Student: The target is thioredoxin from Psittacicella: MSNFVHELKDAEFNEKVTNKDANLGLVLVDFWAHWCGPCLQLAPFVEEVAEKLQGKVTVYKYEVFPEENQEARVLHGVRNIPTILLFKDGVLVDRRVGCLESNNVEELLTFVEKHL

The starting minibinder is: NPDLEKKFGGPYNVDFYERARRKARLMIELNPSITAEEVLKFLAEFLEKNGVDFEKVRPDLEKVVEKLKAQ

Modelled complex:
């Protein structure tokens, strides 16, 4: 269980990610699944970013699961996993598809920090 | 489907076979690099947890996964 990356379900998505009136700041959502090897490769880097940028970005993981409602995944056009979406004050401002090519957290830090 | 119920040993097993097929489709769509072996491993665990003997449906699921990967 991570102290820095929090689980996110569809029921919470508006409240925690897209509510423009809630002063949510910068929010990162990691769309992933247990059976997705590249997702598992990316996960420790997402955790490291969450830890290094705590207080500056709120980091969620959204599990993609075939039997459950996938409203946020469909609504925001997530067609491949892993996919990272960045929202700033409820507005989608960037997206990143796939694992890190260099296997290096700096690529992900740069991606997030440019929106701070 | 009477033919599948006879083949798989009842409607409960057919229902979970059909659920497994839908899972395979989404898994491959979302992660095209996933191997057939990885998909089948996930499906086996899913079926066994729900009391369905994977070996009863394995040949049919292998064909399904093969076709999905070929798309």
């Amino acid at each position: 269980m991570s102290n820095f990356v929090h689980e996110l379900k569809d029921a919470e998505f508006n409240e925690k990610v897209t509510n423009k009136d809630a002063n949510l700041g910068l929010v990162l959502v990691d769309f992933w699944a247990h059976w997705c090897g590249p997702c598992l490769q990316l996960a420790p880097f997402v955790e490291e970013v969450a830890e290094k940028l705590q207080g500056k970005v709120t980091v969620y993981k959204y599990e993609v699961f075939p039997e459950e409602n996938q409203e946020a995944r469909v609504l925001h056009g997530v067609r491949n996993i892993p996919t990272i979406l960045l929202f700033k004050d409820g507005v989608l401002v960037d997206r990143r598809v796939g694992c890190l090519e260099s296997n290096n957290v700096e690529e992900l830090l740069t991606f997030v920090e440019k929106h701070l | 489907n009477p033919d599948l119920e006879k083949k798989f040993g009842g409607p409960y097993n057919v229902d979970f076979y059909e659920r497994a097929r839908r899972k395979a489709r989404l898994m491959i769509e979302l992660n095209p690099s996933i191997t057939a072996e990885e998909v089948l491993k996930f499906l086996a665990e899913f079926l066994e947890k729900n009391g369905v003997d994977f070996e009863k449906v394995r040949p049919d699921l292998e064909k399904v996964v093969e076709k999905l990967k070929a798309q």

Tutor: Every structure and binding outcome here comes from computation rather than experiment.

Student: The binder's I34, in a loop, rests against the target's W35. Would I to F at position 34 hurt binding?

Tutor: Yes, it's predicted to hurt badly. The mutant has no reliable bound structure, perhaps because a rigid ring cannot fit where the smaller isoleucine sits. The starting design remains the template, our best so far.

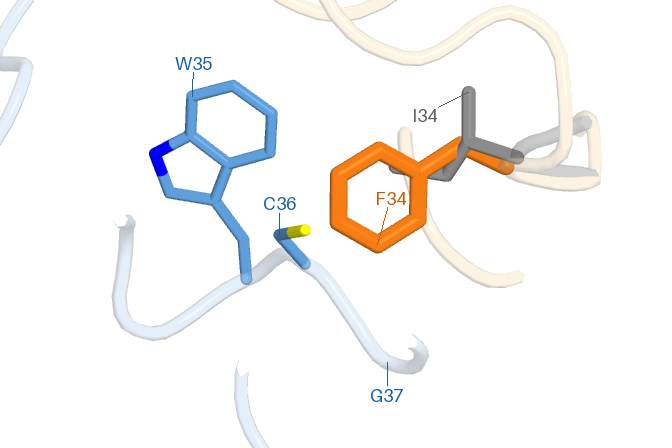
I to F at position 34 near target W35, C36 and G37, overlaid on the template's pose, with the old side chain gray, the new one orange and target residues blue. Throughout, dashed lines are the polar contacts of just the one model drawn; the text goes by what most predictions agree on, which may be fewer bonds.

Student: The binder's L30, in helix 2, touches target W35, R73, R79 and I81, and forms a backbone-to-backbone hydrogen bond with I81. Is binding worse or better with L to S at position 30?

Tutor: Worse, by prediction, with no trustworthy pose. Serine has the same backbone groups, so the likely loss is the greasy side chain that holds them in place.

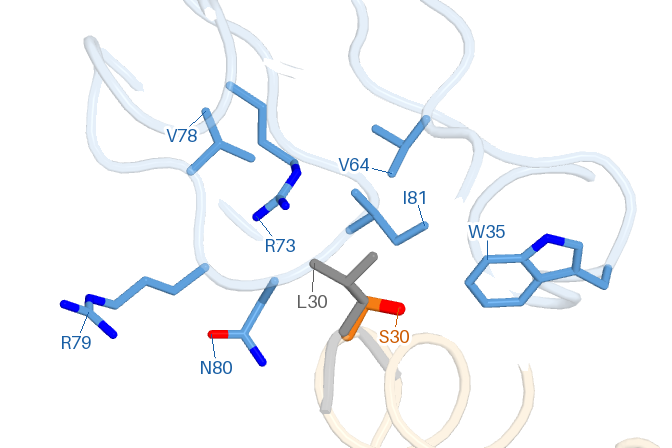
L to S at position 30, overlaid on the template's pose near target W35, R73, R79 and I81.

Student: The binder's F42, in helix 3, also leans on target W35. Is F to H at position 42 an upgrade?

Tutor: No, it's a predicted sideways move, so the template stays. Histidine still meets W35, suggesting that either flat ring serves. Binder R22 gains a salt bridge to target E67, and binder L26 and L30 reach target V64, without evident benefit.

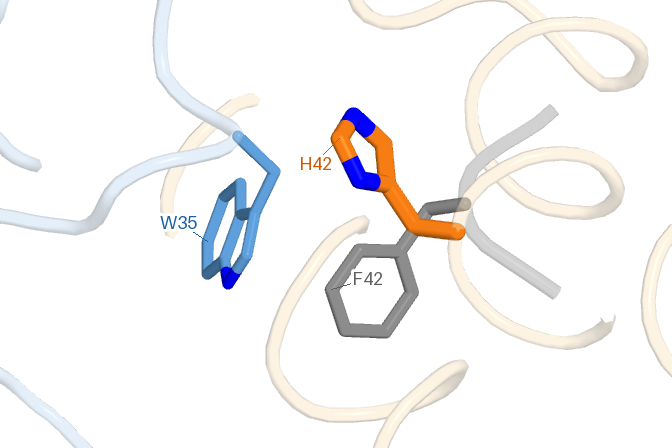
F to H at position 42, beside target W35.

Student: The binder's M27, in helix 2, lies against target W35. Does M to W at position 27 make a weaker binder?

Tutor: Yes, weaker in the model, and its placement becomes uncertain. Methionine is slim and flexible, whereas tryptophan probably crowds this spot.

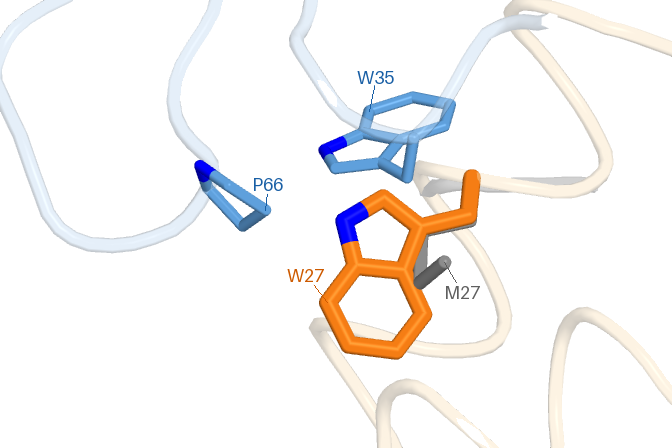
M to W at position 27, overlaid on the template's pose near target W35 and P66.

Student: Can M to F at position 27, replacing that same contact with target W35, out-bind the template?

Tutor: No, it's predicted to fall far short, again without a dependable pose. The smaller ring does even worse, so shape and stiffness may matter more than volume alone.

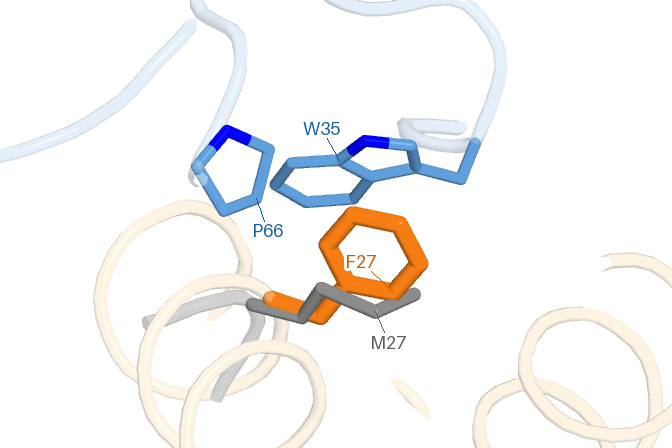
M to F at position 27, overlaid on the template's pose near target W35 and P66.

Student: The binder's F46, in helix 3, has no consistent contact with the target. How should F to Y at position 46 rank against the template?

Tutor: Above it in predicted binding, so this mutant becomes the template. Tyrosine makes no consistent contact either, which leaves the gain unexplained by contacts.

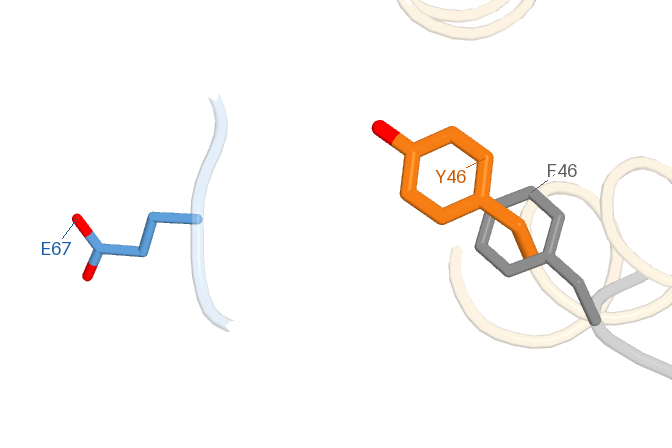
F to Y at position 46, with target E67.

Student: The binder's E29, in helix 2, only grazes target R79 and N80. Would E to K at position 29 hurt?

Tutor: Yes, it's predicted to hurt a great deal, and no convincing complex emerges. The swap puts a positive charge near the positive R79, so repulsion is plausible. Charges can matter even where contact is light.

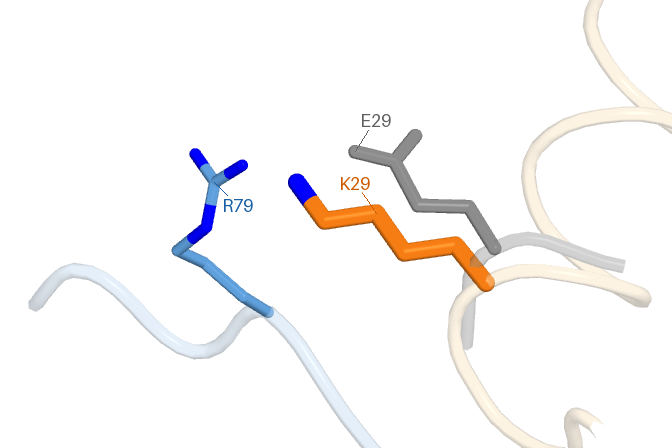
E to K at position 29, overlaid on the template's pose near target R79.

Student: The binder's R19, in helix 2, brushes target E68. Its L30 now touches target W35, V64, R79, N80 and I81, keeping the backbone bond. Is binding worse or better with R to K at position 19 plus L to Q at position 30?

Tutor: Far worse, the model says, with no reliable pose. Lysine preserves the charge, while glutamine, like serine, puts a polar group into a greasy contact. That makes position 30 the likelier cause, though the swaps aren't separated.

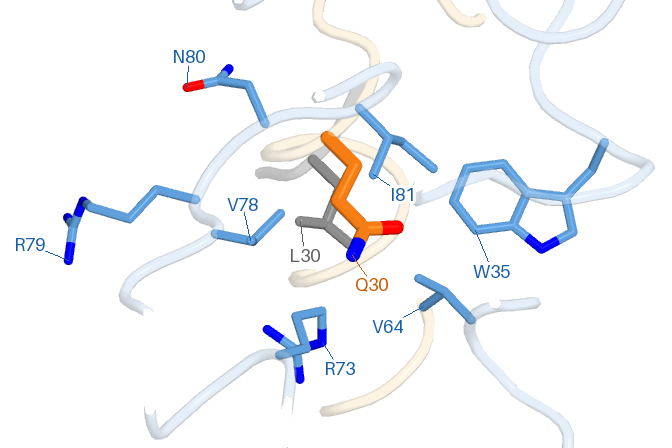
L to Q at position 30, overlaid on the template's pose near target W35, V64, R79, N80 and I81.

Student: The binder's L26, in helix 2, now sits against target F65. Is L to F at position 26 an upgrade?

Tutor: No, it's a predicted downgrade, although the ring reaches target W35, V64, F65, P66 and R73. Binder K23 gains target P66 and a salt bridge to E67, but binder K23 and M27 both lose F65, and binder I34 loses W35. The extra bulk seems to gain contacts at its neighbors' expense.

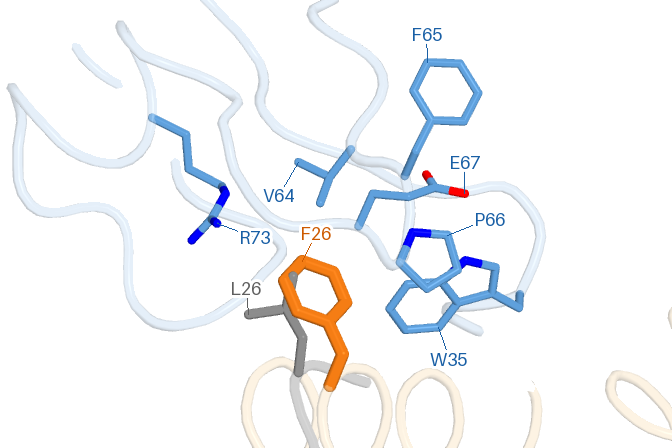
L to F at position 26, among target W35, V64, F65, P66, E67 and R73.

Student: Does L to K at position 26, replacing the same leucine against target F65, make a weaker binder?

Tutor: Yes, much weaker by prediction, and the docking is unresolved. A positive charge probably suits neither the nonpolar F65 nor the target's nearby R73.

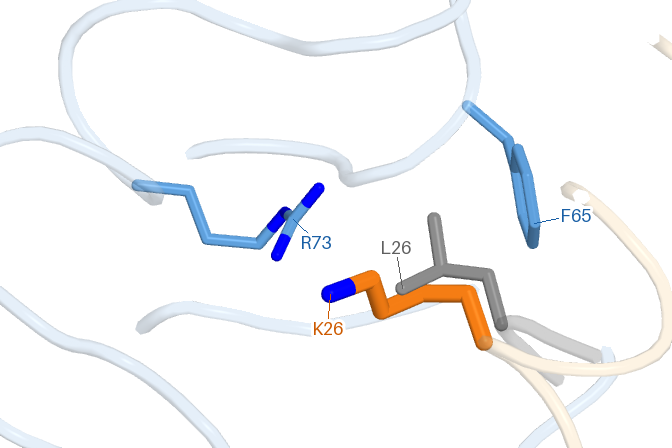
L to K at position 26, overlaid on the template's pose near target F65 and R73.

Student: The binder's loop residue N31 skims target W35, C36 and P38, while its F42 rests on W35. Can N to Y at position 31 plus F to H at position 42 out-bind the template?

Tutor: Yes, it's predicted to, and both swaps enter the template. Y31 settles onto W35, C36 and P38, and H42 keeps the W35 contact. Binder R19 gains a salt bridge to target E67, and binder K23 a hydrogen bond to target F65's backbone, while binder L26 leaves F65 and L30 leaves W35. Histidine alone was neutral earlier, so tyrosine's broad ring probably drives the gain, though it never appears as a lone swap.

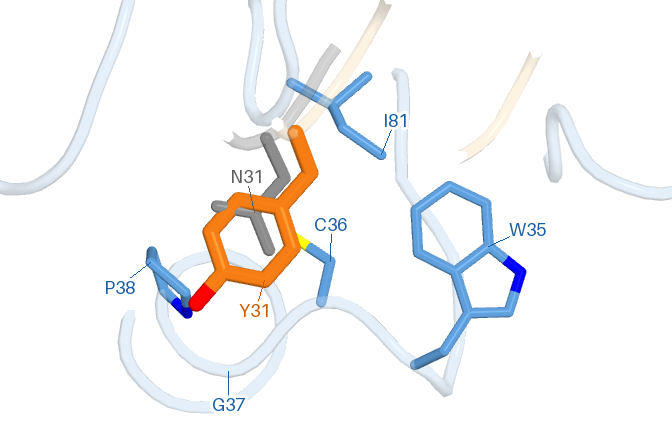
N to Y at position 31, beside target W35, C36, G37, P38 and I81.

Student: The binder's Y46 has only a glancing contact with target E67. How should Y to W at position 46 rank?

Tutor: Above the template in predicted binding, and it takes over as template. Tryptophan presses against target F65, so its larger ring apparently spans a gap that phenylalanine and tyrosine leave open.

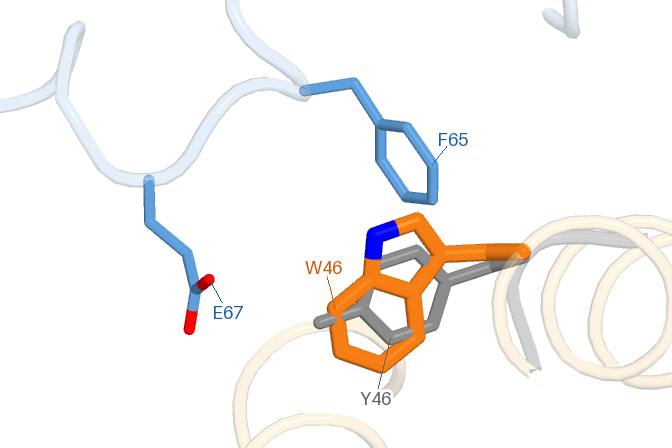
Y to W at position 46, with target F65 and E67.

Student: The binder's M27 now touches both target W35 and F65. Would M to F at position 27 hurt in this setting?

Tutor: Yes, it's again predicted to hurt severely, leaving no credible pose. The space by those target rings seems to need a chain that can bend.

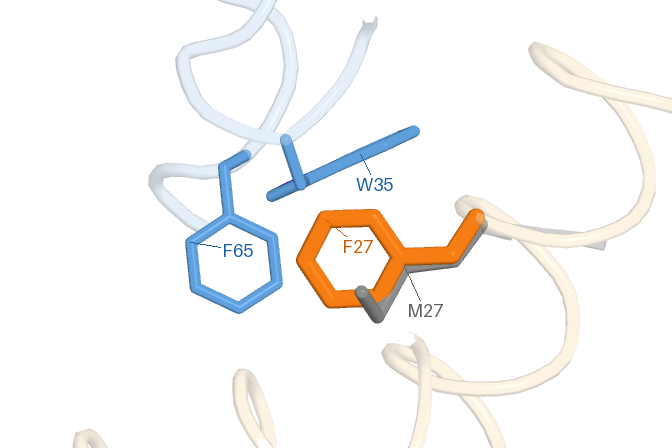
M to F at position 27, overlaid on the template's pose near target W35 and F65.

Student: The binder's H42 lies against target W35. Is binding worse or better with H to R at position 42?

Tutor: Much worse in the prediction, with no settled placement. Phenylalanine and histidine both offer W35 a compact ring, which a long, charged arginine presumably cannot mimic.

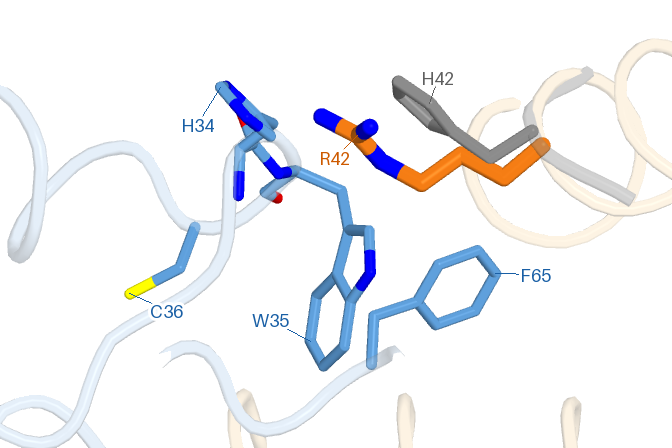
H to R at position 42, overlaid on the template's pose near target H34, W35, C36 and F65.

Student: The binder's R19 lies along target E67 and forms a salt bridge with it, and its H42 meets target W35. Is R to S at position 19 plus H to S at position 42 an upgrade?

Tutor: No, it's a steep predicted downgrade, lacking a reliable structure. Serine can supply neither the charge nor the ring, and either loss could be responsible.

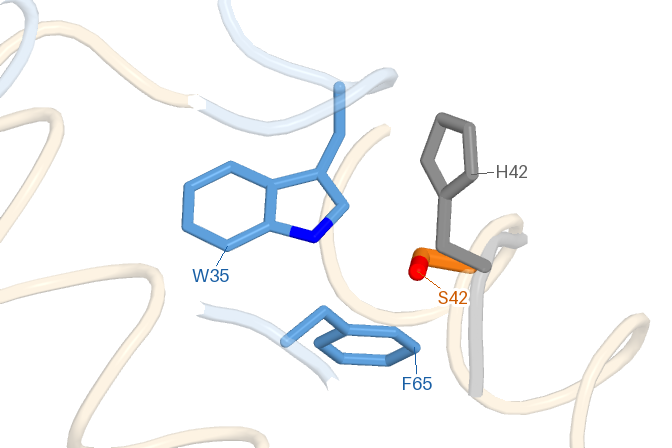
H to S at position 42, overlaid on the template's pose near target W35 and F65.

Student: The binder's M27 touches target W35 and F65. Its L30 touches target V64, R73, R79 and I81, with the backbone bond to I81. Do M to W at position 27 and L to T at position 30 make a weaker binder?

Tutor: Yes, far weaker by prediction, with no believable pose. Tryptophan already hurt on its own earlier, and threonine is shorter and more polar than leucine, so both may contribute.

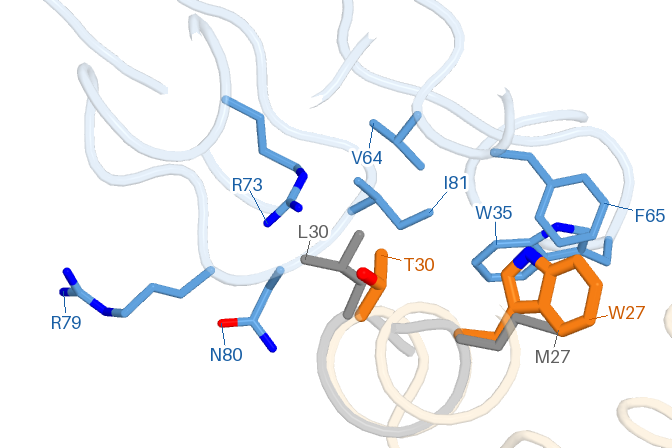
M to W at position 27 and L to T at position 30, overlaid on the template's pose near target W35, V64, F65, R73, R79 and I81.

Student: Which design comes out best?

Tutor: The one carrying Y31, H42 and W46. It has a confidently modelled interface and is predicted to bind far better than the start: NPDLEKKFGGPYNVDFYERARRKARLMIELYPSITAEEVLKHLAEWLEKNGVDFEKVRPDLEKVVEKLKAQ

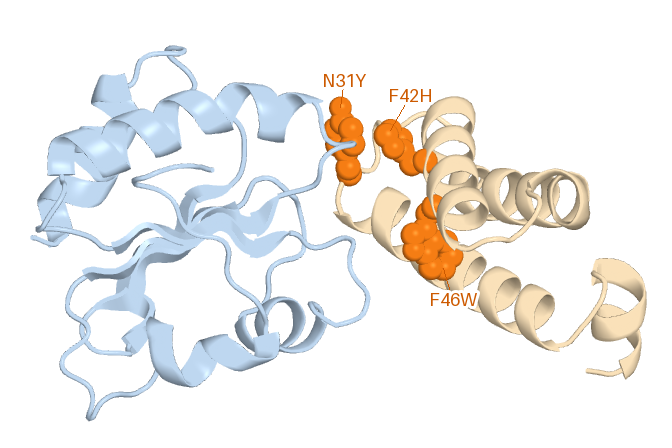
The final complex, with the target pale blue, the binder pale orange and side chains that differ from the start as orange spheres.

Student: So what does this target want from a binder?

Tutor: The predictions favor nonpolar and aromatic cover for the target's W35 and F65. On the binder, that means flexible M27 touching both, I34 and a compact ring at position 42 against W35, and a large ring, W46, against F65. Y31 extends the cover to target C36 and P38.

They also favor binder L30 against target V64, R73, R79 and I81, beside its backbone bond to I81. Binder R19 pairs with target E67, and binder K23 bonds to target F65's backbone, though no lone swap tests either.

They disfavor rings at binder positions 26, 27 and 34, polar replacements for L30, and lysine at 26 or 29 or arginine at 42. Extra bulk appears to help where there is a gap to fill, and to hurt where the fit is already close.